The target was the type IV pilus assembly protein PilZ from Nitrobacteraceae.

Target sequence: MSIAASKRAIALPRFSLPKLRRSKAPAFSRRHSRHACVLIGTMKVIEIGAEFDGALLEVSRGGCTFRQASMFLLDRVNEVVLVHTEFFEIEGRIRAVRPDGYGIQFFGEIEESVVDRIVDEYGFTVADSFLAKRN

Starting minibinder sequence: SERTLSFSAVDNGDGTLRITATLEVDGKTVTVSRDFDKSREIIFIPPFKDEDGTLIIIAYNKNSEKSRPLAIAYTKDGEVLVAKQ

Predicted structure:
């Protein structure tokens, strides 16, 4: 959904979900060099030339999770894609379609220092639930 | 108990639009806000859950240099995370 501002107050979508009850280690954990992030990028499906906006929600030296900015994700398992971000551009193959996006295995690896920069600049931090933070 | 994620927007009158993401869960409210350039399209990625059950909502300026995404994530453990600003 895209919005160009035209009035002082704009109604935006609201969503309700059932409460989740299962405990686990924090989402976006660092297991096996995987790191949670919110990094804007694009994914180009090589065979058809289609390019999609979205965000990387997880990154490692060998792969990422790419969440396409759409309500619907087509099954694209095994498609070859070009992932482009501010920090890198690399080809890979979609290995999974999950609710959070496409799991992509890169044809090669990005530098560990690049992964570290992404996490440092575009990672998550714990919010204080009692007070809103200013930005 | 009901949980909601929502965005709201207020025009600041100076060329920026203040977008606020709000998470309401178990009687608690967490908000995060950011000013976005009105001249650039704002993209909202629809709410979704990741494989671990973390609920995520994201907004950003399309093609905006130095603009960072506005995002809230709510984990299965009840942690609230926000994208770094």

All structures and outcomes here were predicted computationally, and none was checked by experiment.

The first candidate, A71K, modelled in complex with the target, was seemingly a far weaker binder. Binder A71, on strand 7, had only grazed target V38 and F124, and with lysine there the binder could not be placed reliably. A long, charged side chain probably did not fit this hydrophobic spot. The starting design remained the parent sequence.

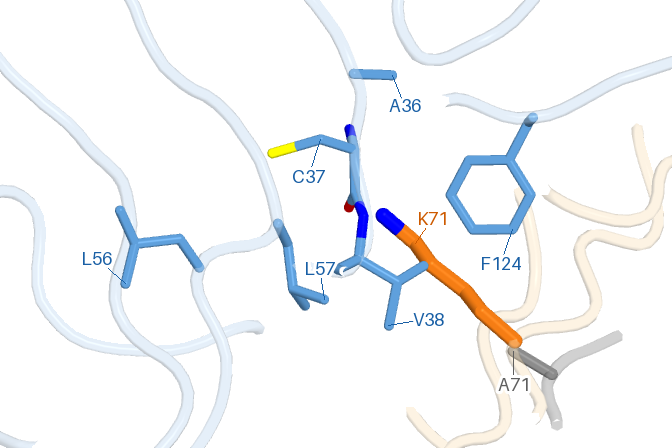
A71K on the earlier pose near target V38, L57 and F124, with the old side chain gray, the new one orange and target residues blue. The close-ups each come from a single predicted structure, whose polar contacts are dashed; a bond that most other predictions lack is treated as absent in the text.

In our computational screen, P47W was predicted to leave binding about the same. The binder's loop proline had rested against target F15, whereas tryptophan reached target L57, R67 and D100. One set of contacts apparently made up for the other, and the change was not kept.

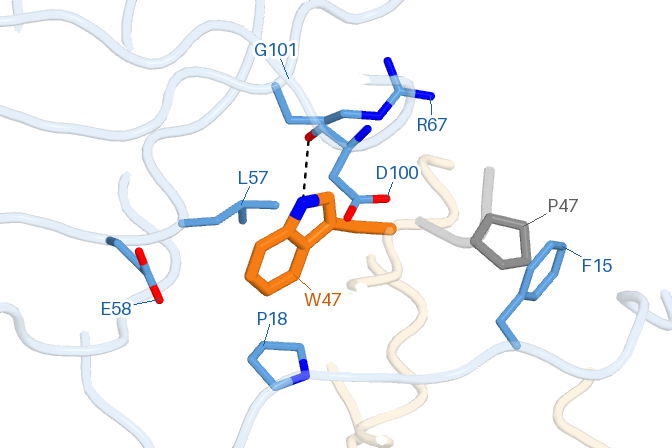
P47W with target F15, L57, R67 and D100.

Had the binder taken on L55S, the expected result would have been little change in binding. The strand 6 leucine had no consistent partner. Serine met target L17, as did binder L5, and binder P46 reached target F15. These added contacts brought no clear benefit, so leucine stayed.

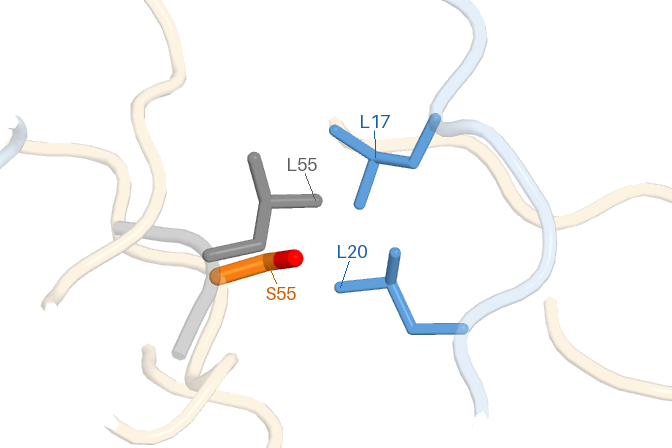
L55S beside target L17 and L20.

The modelled Y60R variant seemed no different as a binder. Tyrosine on strand 6 had packed against target I40, which arginine only brushed. The binder shifted, its P69 leaving target I40 while its V30, I43 and I45 met target A127, D53 and G54, respectively. Gains may have offset losses, and the parent sequence stood.

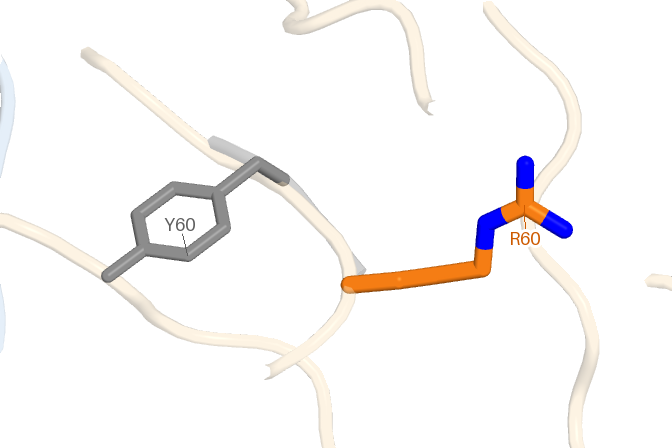
Y60R with the old binder laid onto the new pose and no target residue close enough to draw.

Together, R3D, D26S and P47L were predicted to weaken binding. Binder position 3 kept its backbone hydrogen bond to target L17 but lost target K19, position 26 stayed off the interface, and position 47 traded target F15 for R67 and D100. The pose moved, bringing binder R18 near target K7. Repulsion between those positive charges may have contributed, but no single change could be blamed, and all were dropped.

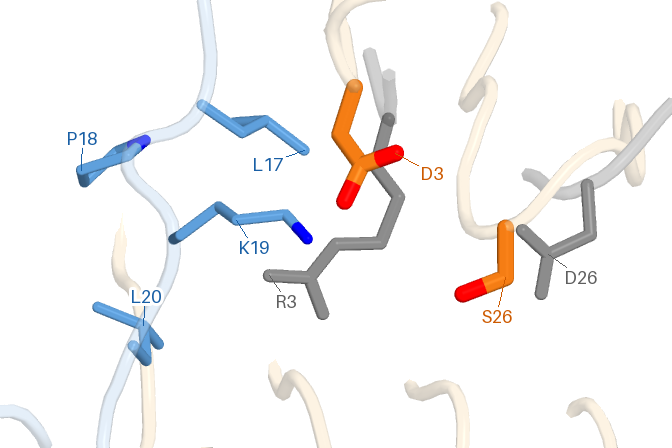
R3D and D26S, with target L17, P18, K19 and L20.

With T29S, I56F and I57L, the expected result was an improvement in binding. Binder I56, on strand 6, had lacked a steady contact, but phenylalanine packed against target F124, as binder A71 now did too. Binder position 29 went from skimming target S129 to skimming F130, and position 57 still had no regular partner. Aromatic packing was a plausible explanation, although the changes were not tested separately. This candidate became the parent sequence.

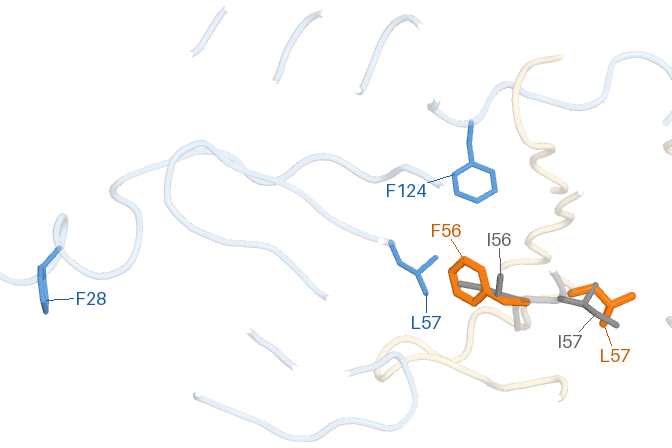
I56F and I57L, with target F28, L57 and F124.

Modelled with the target, the F56D variant appeared to bind more weakly than this new parent and was discarded. Aspartate lost the contact with target F124, and the pose shifted, separating binder A73 from target F124 and binder D50 from target D100. This suggested that a hydrophobic ring suited the site better than a short, charged group.

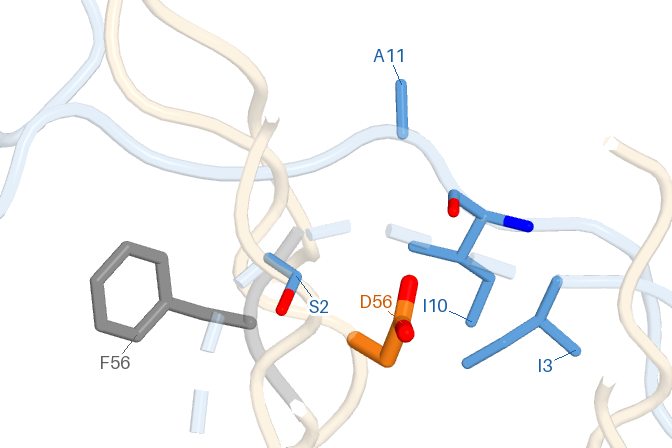
F56D with the old binder laid onto the new pose, showing target S2, I3, I10 and A11.

Our screen predicted essentially unchanged binding for A83K, which was not retained. On strand 8, alanine had lightly touched target G123 and F124. Lysine lay against target Y122 and F124 and hydrogen-bonded to the backbone of target E121. However, binder K84 lost its bond to the backbone of target D120, perhaps cancelling the gain.

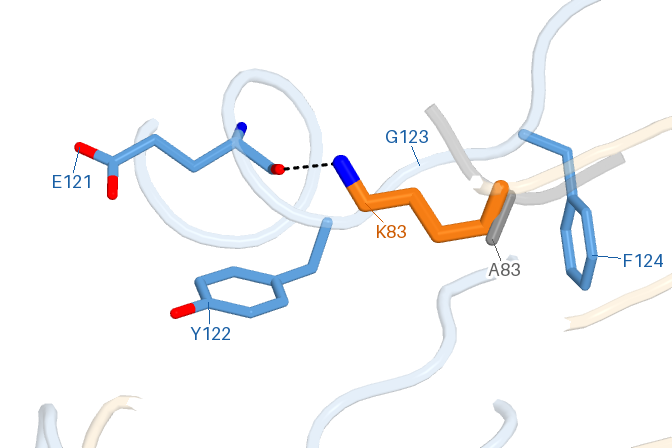
A83K alongside target E121, Y122, G123 and F124.

Had V25Y been adopted, predicted binding would have stayed much the same. The strand 2 valine had contacted target F130, while tyrosine found no lasting partner. Binder V30 also left target F130, and binder E65 lost its hydrogen bond to target H84, so these contacts seemed dispensable here. Valine was retained.

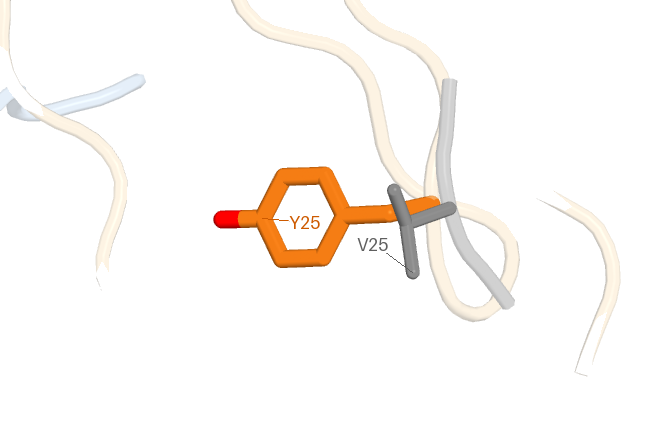
V25Y, with no target residue near enough to be shown.

The candidate combining Y60R, K62E and E65Y was, as modelled, a weaker binder. Arginine preserved packing with target I40 and G54 but lost target A69 and a hydrogen bond to the G54 backbone. K62E replaced a salt bridge to target D53 with neighbouring negative charges. Binder Y65 lay against target I40, G41 and H84, giving up the hydrogen bond to H84 and contact with E86. The charge reversal was a plausible cause, though it was not isolated, and the set was rejected.

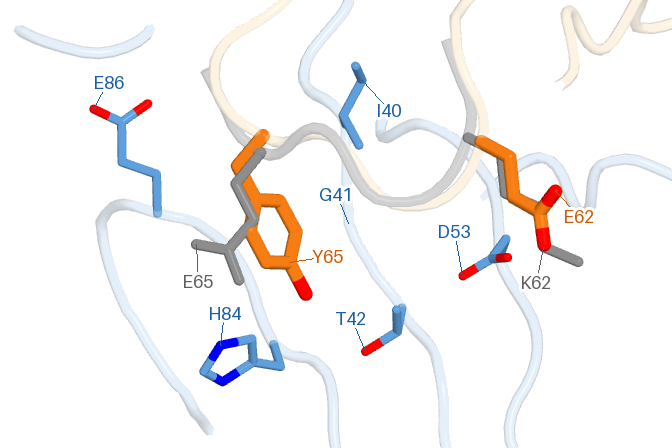
E65Y and K62E near target I40, D53, H84 and E86.

The small change I45V was computed to weaken binding. Isoleucine in this binder loop had spanned target R67 and A69, whereas valine, one carbon smaller, reached only R67. A new contact between binder A9 and target I10 apparently did not compensate. The extra reach seemed useful, and isoleucine stayed.

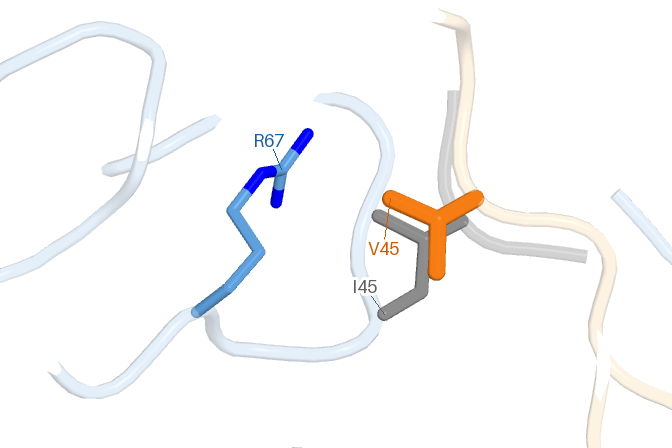
I45V next to target R67.

Had the binder acquired F56W, P69E and G78N, the predicted result would have been a large loss of binding. Tryptophan kept target F124 and added L57, and asparagine met target L131. Glutamate, replacing the loop proline, exchanged target I40 for Y122 while staying beside V38. Binder R68 also lost its hydrogen bond to the backbone of target E121. Swapping a rigid, nonpolar residue for a charge at this hydrophobic patch may have hurt, as may the bulkier ring. None of the changes was kept.

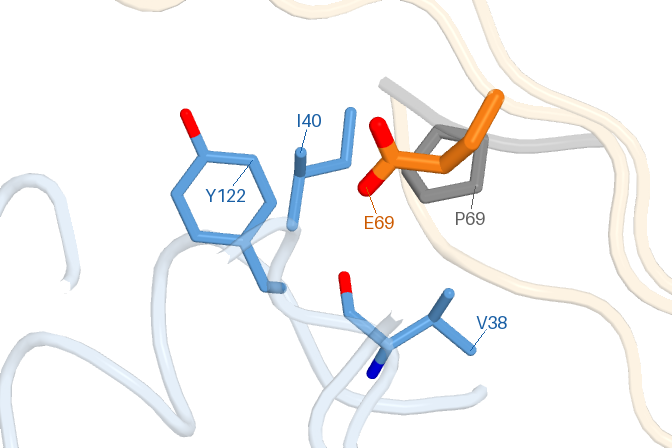
P69E with target V38, I40 and Y122.

In the modelled complex, V30A seemed to make little difference to binding and was not carried forward. Alanine on strand 3 still reached target F130, as valine had. Binder E65 lost its bond to target H84 and binder A73 left target F124, suggesting that those losses alone need not be costly.

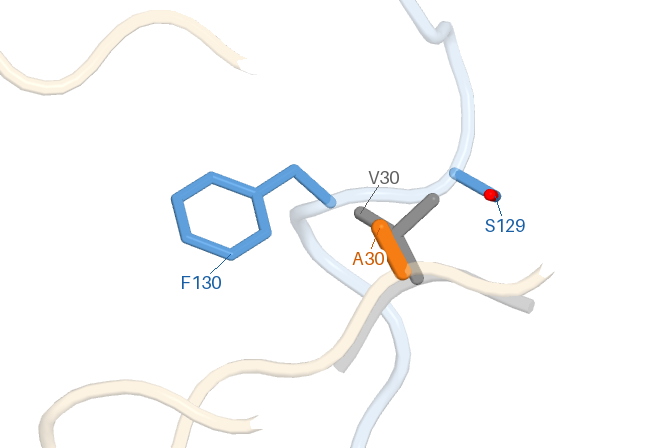
V30A beside target S129 and F130.

In the screen, S29W, F56L and K66L were together predicted to weaken binding. Where serine had grazed target F130, tryptophan lay along target L131 to R134 and made a backbone hydrogen bond with L131. Binder L56 still met target F124, while position 66 lost its faint contact with target E86 and Y122. Leucine may have been a poorer partner for F124 than phenylalanine, but the contacts did not settle the cause. The parent sequence stood.

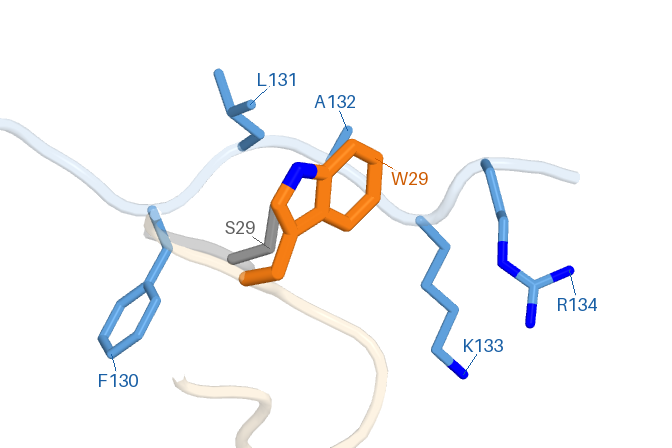
S29W along target F130 through R134.

With Y74V, the computed result was an improvement in binding. Neither tyrosine nor valine at this strand 7 position touched the target consistently, and the only contact lost elsewhere was between binder Y60 and target G54. The contacts therefore did not explain the gain, although valine's preference for strands may have helped. Y74V joined the parent sequence.

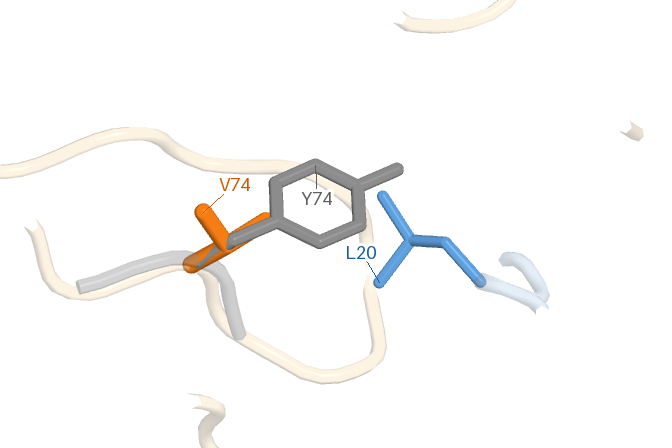
Y74V with target L20.

The K28E variant, modelled on that updated parent, seemed to bind about equally well. Lysine on strand 3 had leaned on target F130, while glutamate only skirted target K133 and R134, so the opposite charges apparently offered little. Binder S6 and L57 gained contacts with target R14 and F15, respectively, but the change was not kept.

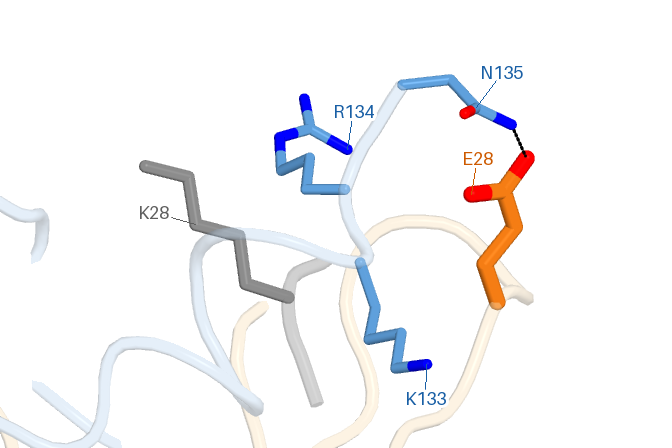
K28E near target K133, R134 and N135.

The combination of P46W, F48Q and D77H was predicted to weaken binding sharply. Binder F48 had nestled against target L57, R67 and D100, whereas glutamine scarcely reached target M71. Binder position 46 left target S70 and M71 for P13 and a backbone hydrogen bond to R67, position 77 stayed off the interface, and the pose shifted. Losing both an aromatic anchor and a loop-stiffening proline probably disrupted this region, though their effects could not be separated. The set was dropped.

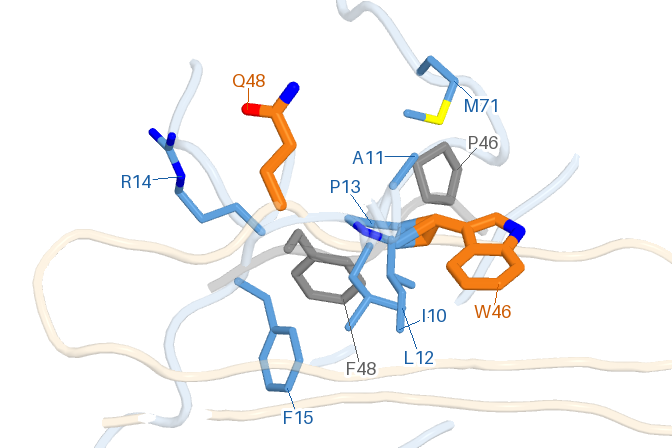
F48Q and P46W with target L12, P13, F15 and M71.

Had the binder taken on D50W, a large loss of binding would have been expected. The strand 5 aspartate had contacted target D100 despite their like charges, while tryptophan merely brushed target L20. As the pose moved, binder V30, E51 and L55 lost target F130, R98 and L17, respectively. The bulky ring seemingly cost more than any relief from repulsion, and aspartate stayed.

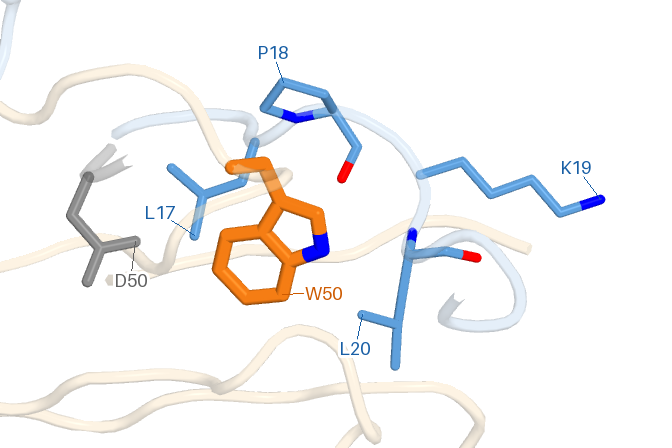
D50W with target L17, P18, K19 and L20.

The best design overall carried T29S, I56F, I57L and Y74V, and was predicted to bind far better than the starting design, with a confidently modelled interface.

Final sequence: SERTLSFSAVDNGDGTLRITATLEVDGKSVTVSRDFDKSREIIFIPPFKDEDGTLFLIAYNKNSEKSRPLAIAVTKDGEVLVAKQ

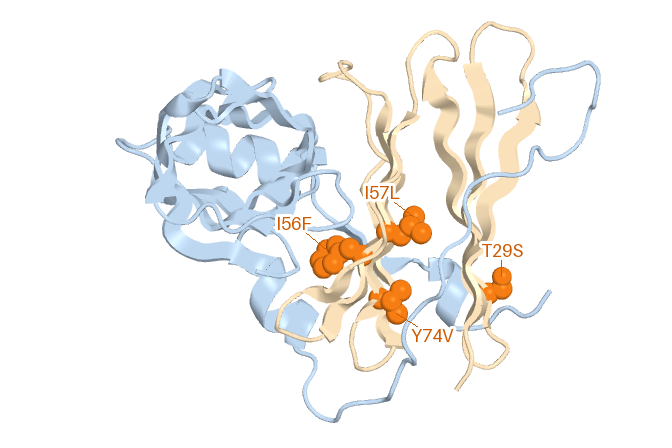
The final complex, with the target pale blue, the binder pale orange and side chains that differ from the start as orange spheres.

The predictions favored a nonpolar binder surface over target V38, I40 and F124, with phenylalanine at 56, a small residue at 71, and support from binder I58, Y60 and P69. Around target L57, R67 and A69, they favored isoleucine over valine at binder position 45 and, on the evidence of combined changes, keeping binder P46 and F48. Binder A9, V80, V82 and K84 supplied backbone hydrogen bonds to target I10, A127, T125 and G123, respectively, though their side chains were never varied. Valine was preferred to tyrosine at binder position 74, and a positive charge at 62 plausibly suited target D53. The choices to avoid were lysine at binder position 71, aspartate at 56 and tryptophan at 50, along with, less certainly, glutamate at 62 or 69.